Designing a minibinder against a Pseudomonas toxin-antitoxin toxin

The surface covered by this binder was a patch of beta strands with neighbouring loops and short stretches of helix, where aromatic side chains lay among charged and polar ones. It belonged to the target, a toxin-antitoxin toxin family protein from Pseudomonas, possibly just one domain of it. All structures and binding effects described here were inferred by computation, not observed in experiments.

Target sequence: MDVLKRDRFDEACRRHPTCSNALKTCYRVLCALEPENYNDLGAALGNRLDLFKPRSEAGWVVIDIGGNKLRLIAGINYERQKLYVEHIYTHAEYDVADDWYARNSQGVKP

Starting binder sequence: SLDDLMREIAKSEVPVKLFKEAMEKLAKKYSYKEVKRLKNVFLDALDELAEKQDPGYYFEANMRAQKFFRKLKKKKFPNQ

Backbone model:
Amino acid sequence: MDVLKRDRFDEACRRHPTCSNALKTCYRVLCALEPENYNDLGAALGNRLDLFKPRSEAGWVVIDIGGNKLRLIAGINYERQKLYVEHIYTHAEYDVADDWYARNSQGVKP
Amino acid sequence: SLDDLMREIAKSEVPVKLFKEAMEKLAKKYSYKEVKRLKNVFLDALDELAEKQDPGYYFEANMRAQKFFRKLKKKKFPNQ
């Protein structure tokens, strides 16, 4: 997929130097994958892929990086083969952000 | 040009709203091929903005515009 933008991975490497190899590997894997849908992506990523529940109907996902160390929040447009990097959070930052997104979005459309 | 109009709509404060309004008008005057091409100019402009700023906002704008265009195609260009 076309990953928009590598700069956010580079920023995460600077903030989390011990995760740099995992971040670089994740970036390369995402660039090489061409999933047709969420289930196809899940076949490649296994238990590292989850729905971002607050916005899952809009196409938002969570991808674990470095085991339980980092979480990538991304939007995926499968038709255009684009992945939009919103955030790369620590587990603690993700818990705060997840609560905020749940309050500031419906999470499920009508 | 119509290409420039699509790019200006993408940069606006309400890109999806203006895109929908523009597409409804363009569908009355132009072929499916031209309207589809102009939709792609708009979507590409949103992706350029996503690369520079707020990728989540422009991702959702892109998804909403595509959903609208599928509905427009069925309504205005059913034989395409």

The binder was an 80-residue helical protein that faced the target with its third and fourth helices. Each mutant was made from the working design, meaning the best one up to that point, and compared with it.

1. With leucine in place of the binder's Met6, the modelled interface improved. Neither side chain made lasting contact with the target from this spot in the first helix, although the binder's Pro55 now packed against target Tyr84. Leucine is less flexible than methionine and may have steadied the binder's fold, but the contacts did not establish a cause. Leu6 was carried forward.

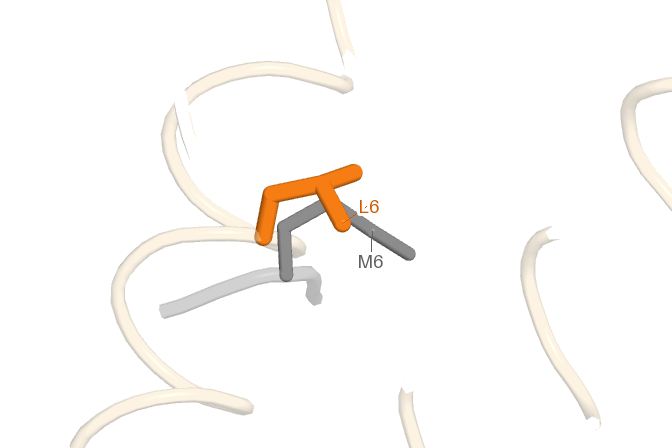
Leucine in place of Met6, with no target residue near enough to draw; close-ups show the old side chain in gray, the new one in orange and target residues in blue. Each close-up shows one of several predicted models, with close polar atoms joined by dashes; the text counts only contacts that most of the models share.

2. Arginine in place of Lys74, in the binder's fourth helix, left predicted binding essentially unchanged. One long, positive side chain replaced another, and neither engaged the target consistently. The working design kept Lys74.

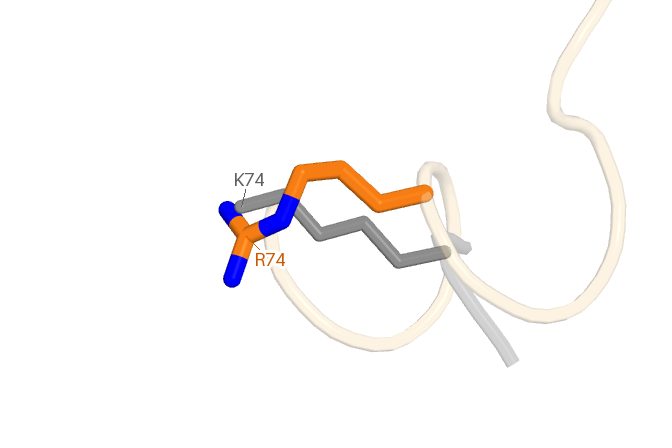
Arginine in place of Lys74, with no target residue within drawing range.

3. Lysine in place of Leu18, in the binder's second helix, was expected to help. The residue had no stable contact with the target before or after, so the interface offered no direct explanation. Trading a hydrophobic side chain for a positive one could have suited the binder's own surface or its overall charge. Lys18 joined the working design.

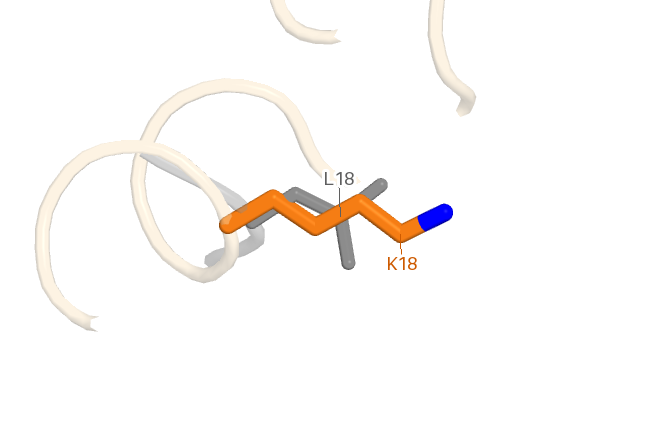
Lysine in place of Leu18, with no target residue close enough to appear.

4. Putting isoleucine in place of the binder's Phe59 greatly reduced predicted binding. From the fourth helix, the phenylalanine had packed against target Ala58, Gly59, Trp60, Gly75, Ile76, Asn77 and Tyr84, whereas the mutant could not be placed on the target with confidence. Glycines leave room for a flat ring to lie close to the backbone, and the shorter, branched isoleucine probably could not fill that space. Phe59 stayed.

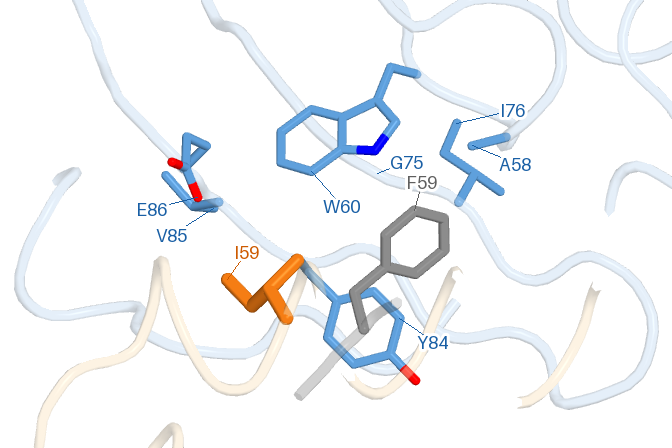
Isoleucine in place of Phe59, shown with target Ala58, Trp60, Gly75, Ile76, Tyr84, Val85 and Glu86.

5. With tyrosine in place of the binder's Phe59, predicted binding was about the same. The ring still packed against target Trp60, Gly75, Ile76 and Tyr84. It gave up its packing on Ala58, Gly59 and Asn77 but formed a hydrogen bond to the backbone of Ala58. Taken with the isoleucine result, this suggested that the site wanted an aromatic ring, and that hydrophobicity alone was not enough. The working design retained phenylalanine.

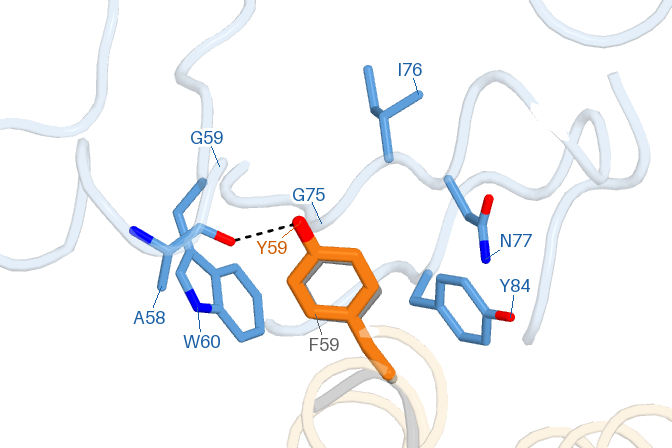
Tyrosine in place of Phe59, among target Ala58, Gly59, Trp60, Gly75, Ile76, Asn77 and Tyr84.

6. The modelled interface deteriorated sharply with tyrosine in place of Gln66, farther along the binder's fourth helix. Glutamine had hydrogen-bonded to target Asn77 and Glu79, while tyrosine merely packed against Glu79. The binder's Asp47 also lost its packing on target Tyr84, and the backbone of binder Lys52 lost its hydrogen bond to target Lys5. A slim amide that can both donate and accept hydrogen bonds seemed a better match for this polar patch. Gln66 was kept.

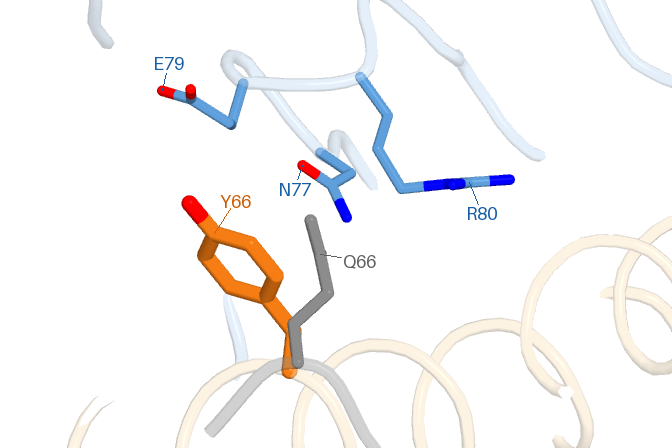
Tyrosine in place of Gln66, beside target Asn77, Glu79 and Arg80.

7. Glycine in place of Gln53, in the loop joining the binder's third and fourth helices, improved predicted binding. Both residues only grazed target Lys5, and the binder's Pro55 stopped packing against that lysine, so no new contact accounted for the gain. Glycine can adopt backbone angles that are awkward for other residues and may have eased the turn. Gly53 was carried forward.

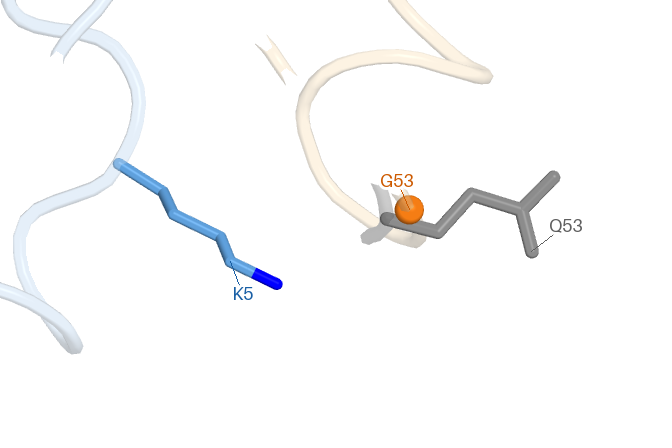
Glycine in place of Gln53, near target Lys5.

8. Arginine in place of Glu60, in the binder's fourth helix, was expected to hurt badly. Glutamate had formed a salt bridge with target Arg55 and had both packed against and hydrogen-bonded to target Trp60. No reliable bound arrangement emerged for the mutant. Reversing the charge would have set arginine against arginine and removed an acceptor for the tryptophan's ring NH, a likely explanation. Glu60 remained.

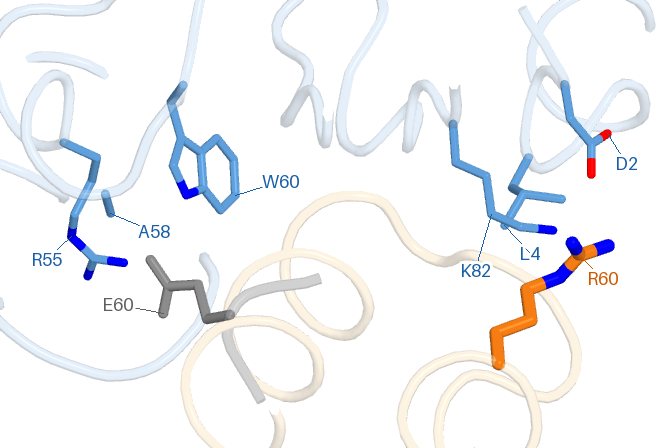
Arginine in place of Glu60, laid onto the earlier design's pose, with target Asp2, Leu4, Arg55, Ala58, Trp60 and Lys82.

9. With glutamate in place of the binder's Lys18, predicted binding was greatly reduced. Like leucine and lysine before it, glutamate made no persistent contact with the target, and the one difference elsewhere was new packing of binder Gln66 against target Arg80. That did not explain the loss. Since lysine outdid both a neutral and a negative residue here, positive charge may have mattered indirectly, perhaps within the binder's fold. Lys18 stayed.

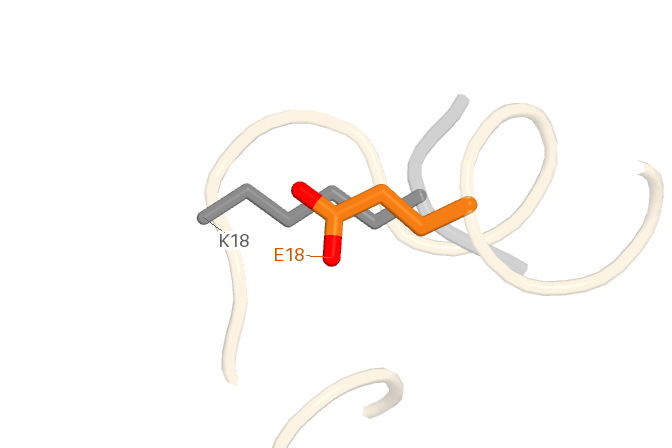
Glutamate in place of Lys18, with no target residue near enough to show.

10. Aspartate in place of Asn62, in the binder's fourth helix, made the modelled interface deteriorate markedly. It preserved the hydrogen bond to target Asn77 and even added a salt bridge with target Arg80. However, binder Gln66 lost its own hydrogen bond to Asn77, and binder Asp47 no longer packed against target Tyr84. Arg80 already had acidic partners in the binder's Asp44 and Asp47, so another carboxylate may have crowded the area with charge. The working design kept Asn62.

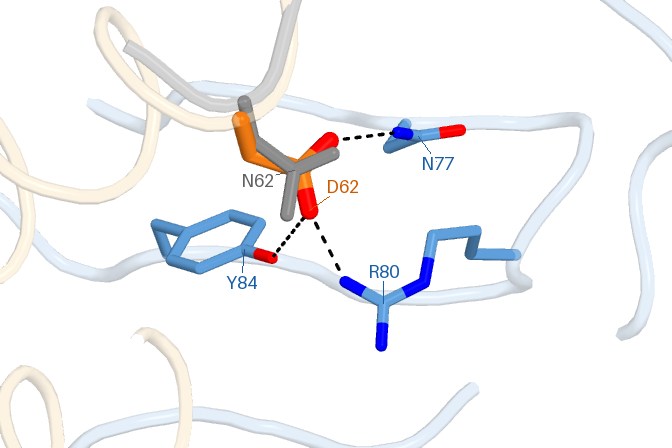
Aspartate in place of Asn62, with target Asn77, Arg80 and Tyr84.

11. Phenylalanine in place of Pro55, at the start of the binder's fourth helix, caused a large drop in predicted binding. Proline had nestled against target Arg8, Tyr84 and Val85, and without it the complex could not be modelled convincingly. Proline is compact and well suited to the first turn of a helix, so the larger ring may have both overfilled the site and loosened the backbone. Pro55 was retained.

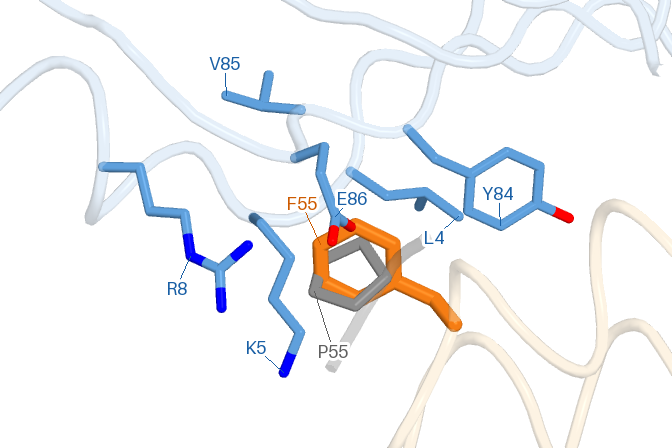
Phenylalanine in place of Pro55, surrounded by target Leu4, Lys5, Arg8, Tyr84, Val85 and Glu86.

12. This mutant combined glutamate in place of Asp44, in the binder's third helix, with glutamate in place of Arg70, in its fourth, and the modelled interface improved. Asp44 had formed a salt bridge with target Arg80, and the longer Glu44 reached Lys82 as well. Position 70, in contrast, traded a salt bridge with target Glu79 for a close approach of like charges. Elsewhere, binder Glu51 gained a hydrogen bond to the backbone of target Lys5, binder Pro55 packed against Lys5 again and binder Gln66 packed against Arg80, while binder Asp47 lost its packing on Lys82. The added reach at position 44 was a plausible benefit, but neither mutation was tested alone, so neither could be credited. Both entered the working design.

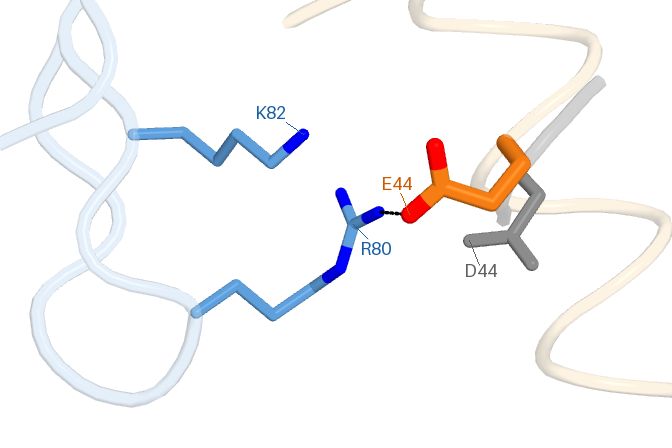
Glutamate in place of Asp44, facing target Arg80 and Lys82.

13. Asparagine in place of Asp47, in the binder's third helix, was expected to hurt severely. Aspartate had made salt bridges with target Arg80 and Lys82, hydrogen-bonded to Tyr84, and packed against Leu4 and Tyr84. The mutant had no dependable position on the target. Because asparagine is nearly the same size and shape, the lost negative charge was the most likely cause. Asp47 stayed.

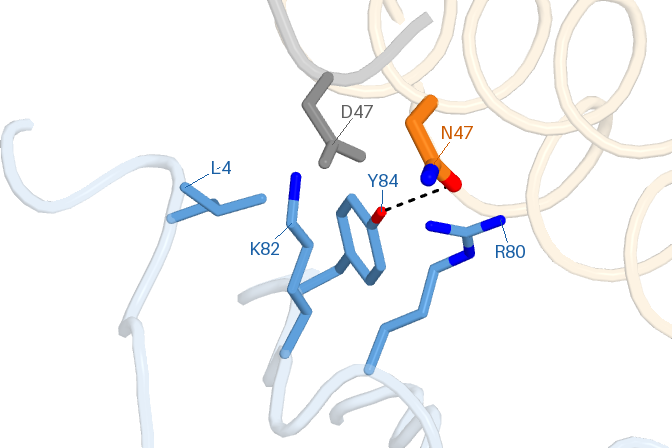
Asparagine in place of Asp47, with target Leu4, Arg80, Lys82 and Tyr84.

14. Predicted binding fell steeply with proline in place of Glu51, near the end of the binder's third helix. Glutamate had packed against target Leu4 and made hydrogen bonds with target Lys5, involving the backbones of both chains, whereas proline only packed against Lys5. The binder's Lys52 and Pro55 lost their contacts with that lysine too, although its Asp47 regained packing on target Lys82. Proline has neither a backbone NH nor a polar side chain, and it probably distorted the end of the helix. Glu51 was kept.

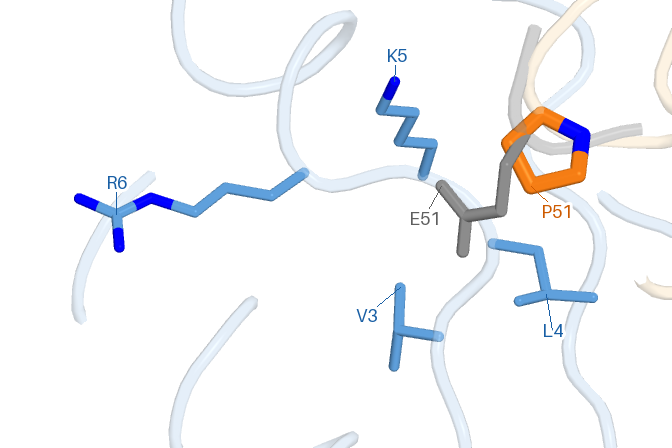
Proline in place of Glu51, alongside target Val3, Leu4, Lys5 and Arg6.

15. With tryptophan in place of the binder's Glu51 and aspartate in place of its Gly56, predicted binding was much reduced. Glu51 had engaged target Leu4 and Lys5, while the backbone of Gly56, early in the fourth helix, had hydrogen-bonded to target Glu86. The double mutant yielded no trustworthy model of the complex. Tryptophan may have been too bulky, and aspartate may have been repelled by Glu86, but the two effects could not be separated. Neither mutation was adopted.

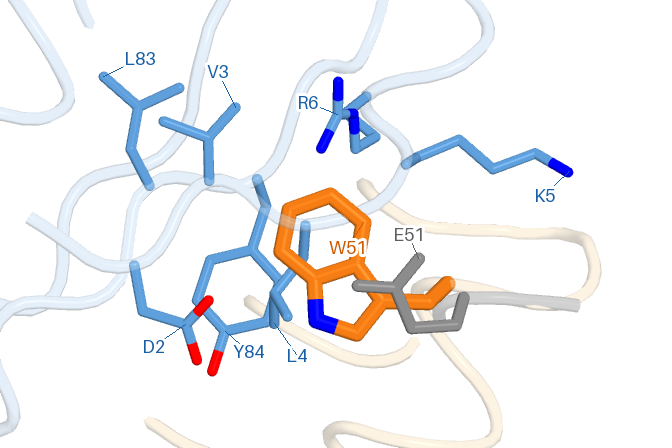
Tryptophan in place of Glu51, laid onto the earlier design's pose, with target Asp2, Val3, Leu4, Lys5, Arg6, Leu83 and Tyr84.

16. Tryptophan in place of the binder's Gln66 made the modelled interface deteriorate. Glutamine's hydrogen bonds to target Asn77 and Glu79 and its packing on Arg80 gave way to packing on Glu79 alone. Binder Phe59 also lost its packing against Asn77, and binder Asn62 lost a hydrogen bond to Arg80. The penalty was smaller than tyrosine's had been in an earlier working design, so size alone seemed a poorer explanation than the hydrogen bonds both rings gave up. Gln66 remained.

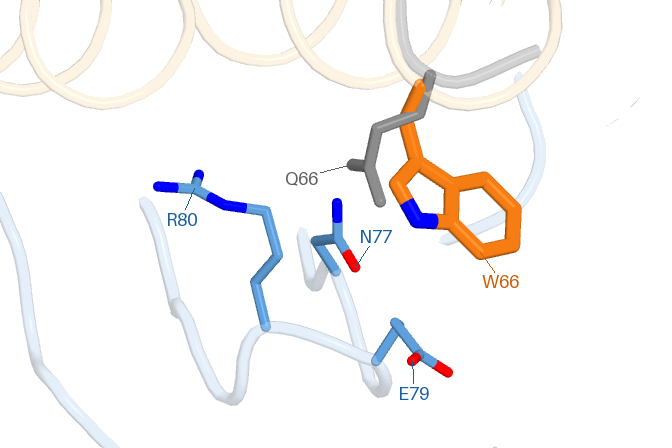
Tryptophan in place of Gln66, next to target Asn77, Glu79 and Arg80.

17. Glutamate in place of Ala61, in the binder's fourth helix, was expected to hurt greatly. Neither residue held a lasting contact with the target. Even so, the binder's Glu51 lost its hydrogen bond to the backbone of target Lys5 and its Lys52 lost a hydrogen bond to the same residue, while its Asp47 gained packing on target Lys82. A larger, charged side chain may have shifted the binder's helices, though the contacts left the cause uncertain. Ala61 stayed.

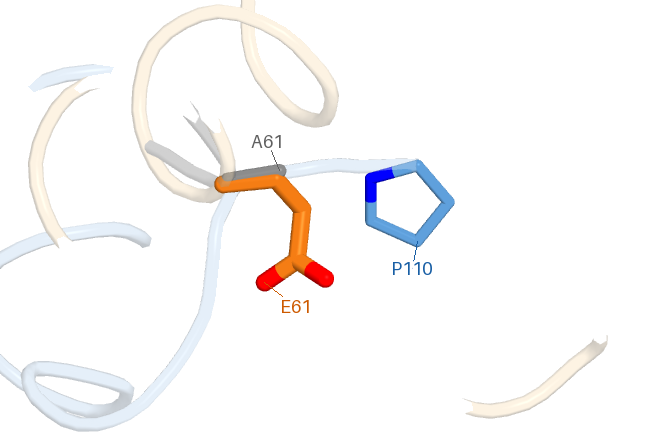
Glutamate in place of Ala61, near target Pro110.

The best design overall was mutant 12, which carried Leu6, Lys18, Glu44, Gly53 and Glu70. Its predicted binding was greatly improved over the starting design, and its interface was modelled with confidence.

Final binder sequence: SLDDLLREIAKSEVPVKKFKEAMEKLAKKYSYKEVKRLKNVFLEALDELAEKGDPGYYFEANMRAQKFFEKLKKKKFPNQ

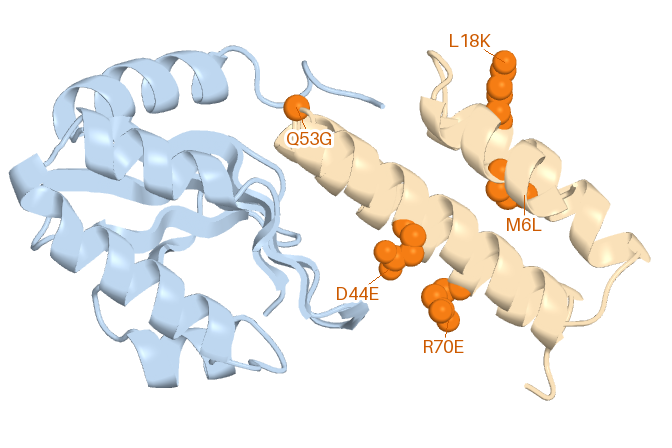
The whole final complex, with the target in pale blue, the binder in pale orange and the side chains that differ from the start as orange spheres.

For this target, the predictions favored an aromatic ring at binder position 59, either phenylalanine or tyrosine, lying against target Trp60, Gly75, Ile76 and Tyr84. They also favored acidic side chains facing the target's basic residues: aspartate at binder position 47 for Arg80 and Lys82, and glutamate at position 60 for Arg55 and the nearby Trp60. Glu44 reinforced the first of these patches, though its benefit was seen only together with Glu70.

Around that core, the models preferred neutral amides at binder positions 62 and 66, near target Asn77, Glu79 and Arg80. They also preferred a compact proline at position 55 and glutamate at 51, with its hydrogen bonds to target Lys5. Leu6, Lys18 and Gly53 were each expected to help despite little or no contact with the target.

The changes the predictions argued against were removing the ring at binder position 59, neutralizing 47, reversing the charge at 60, putting large rings at 55 or 66, and placing proline at 51, as well as the pairing of Trp51 with Asp56. Nor was negative charge welcome everywhere: acids at 18, 61 and 62 all greatly reduced predicted binding, even when one of them formed a new salt bridge.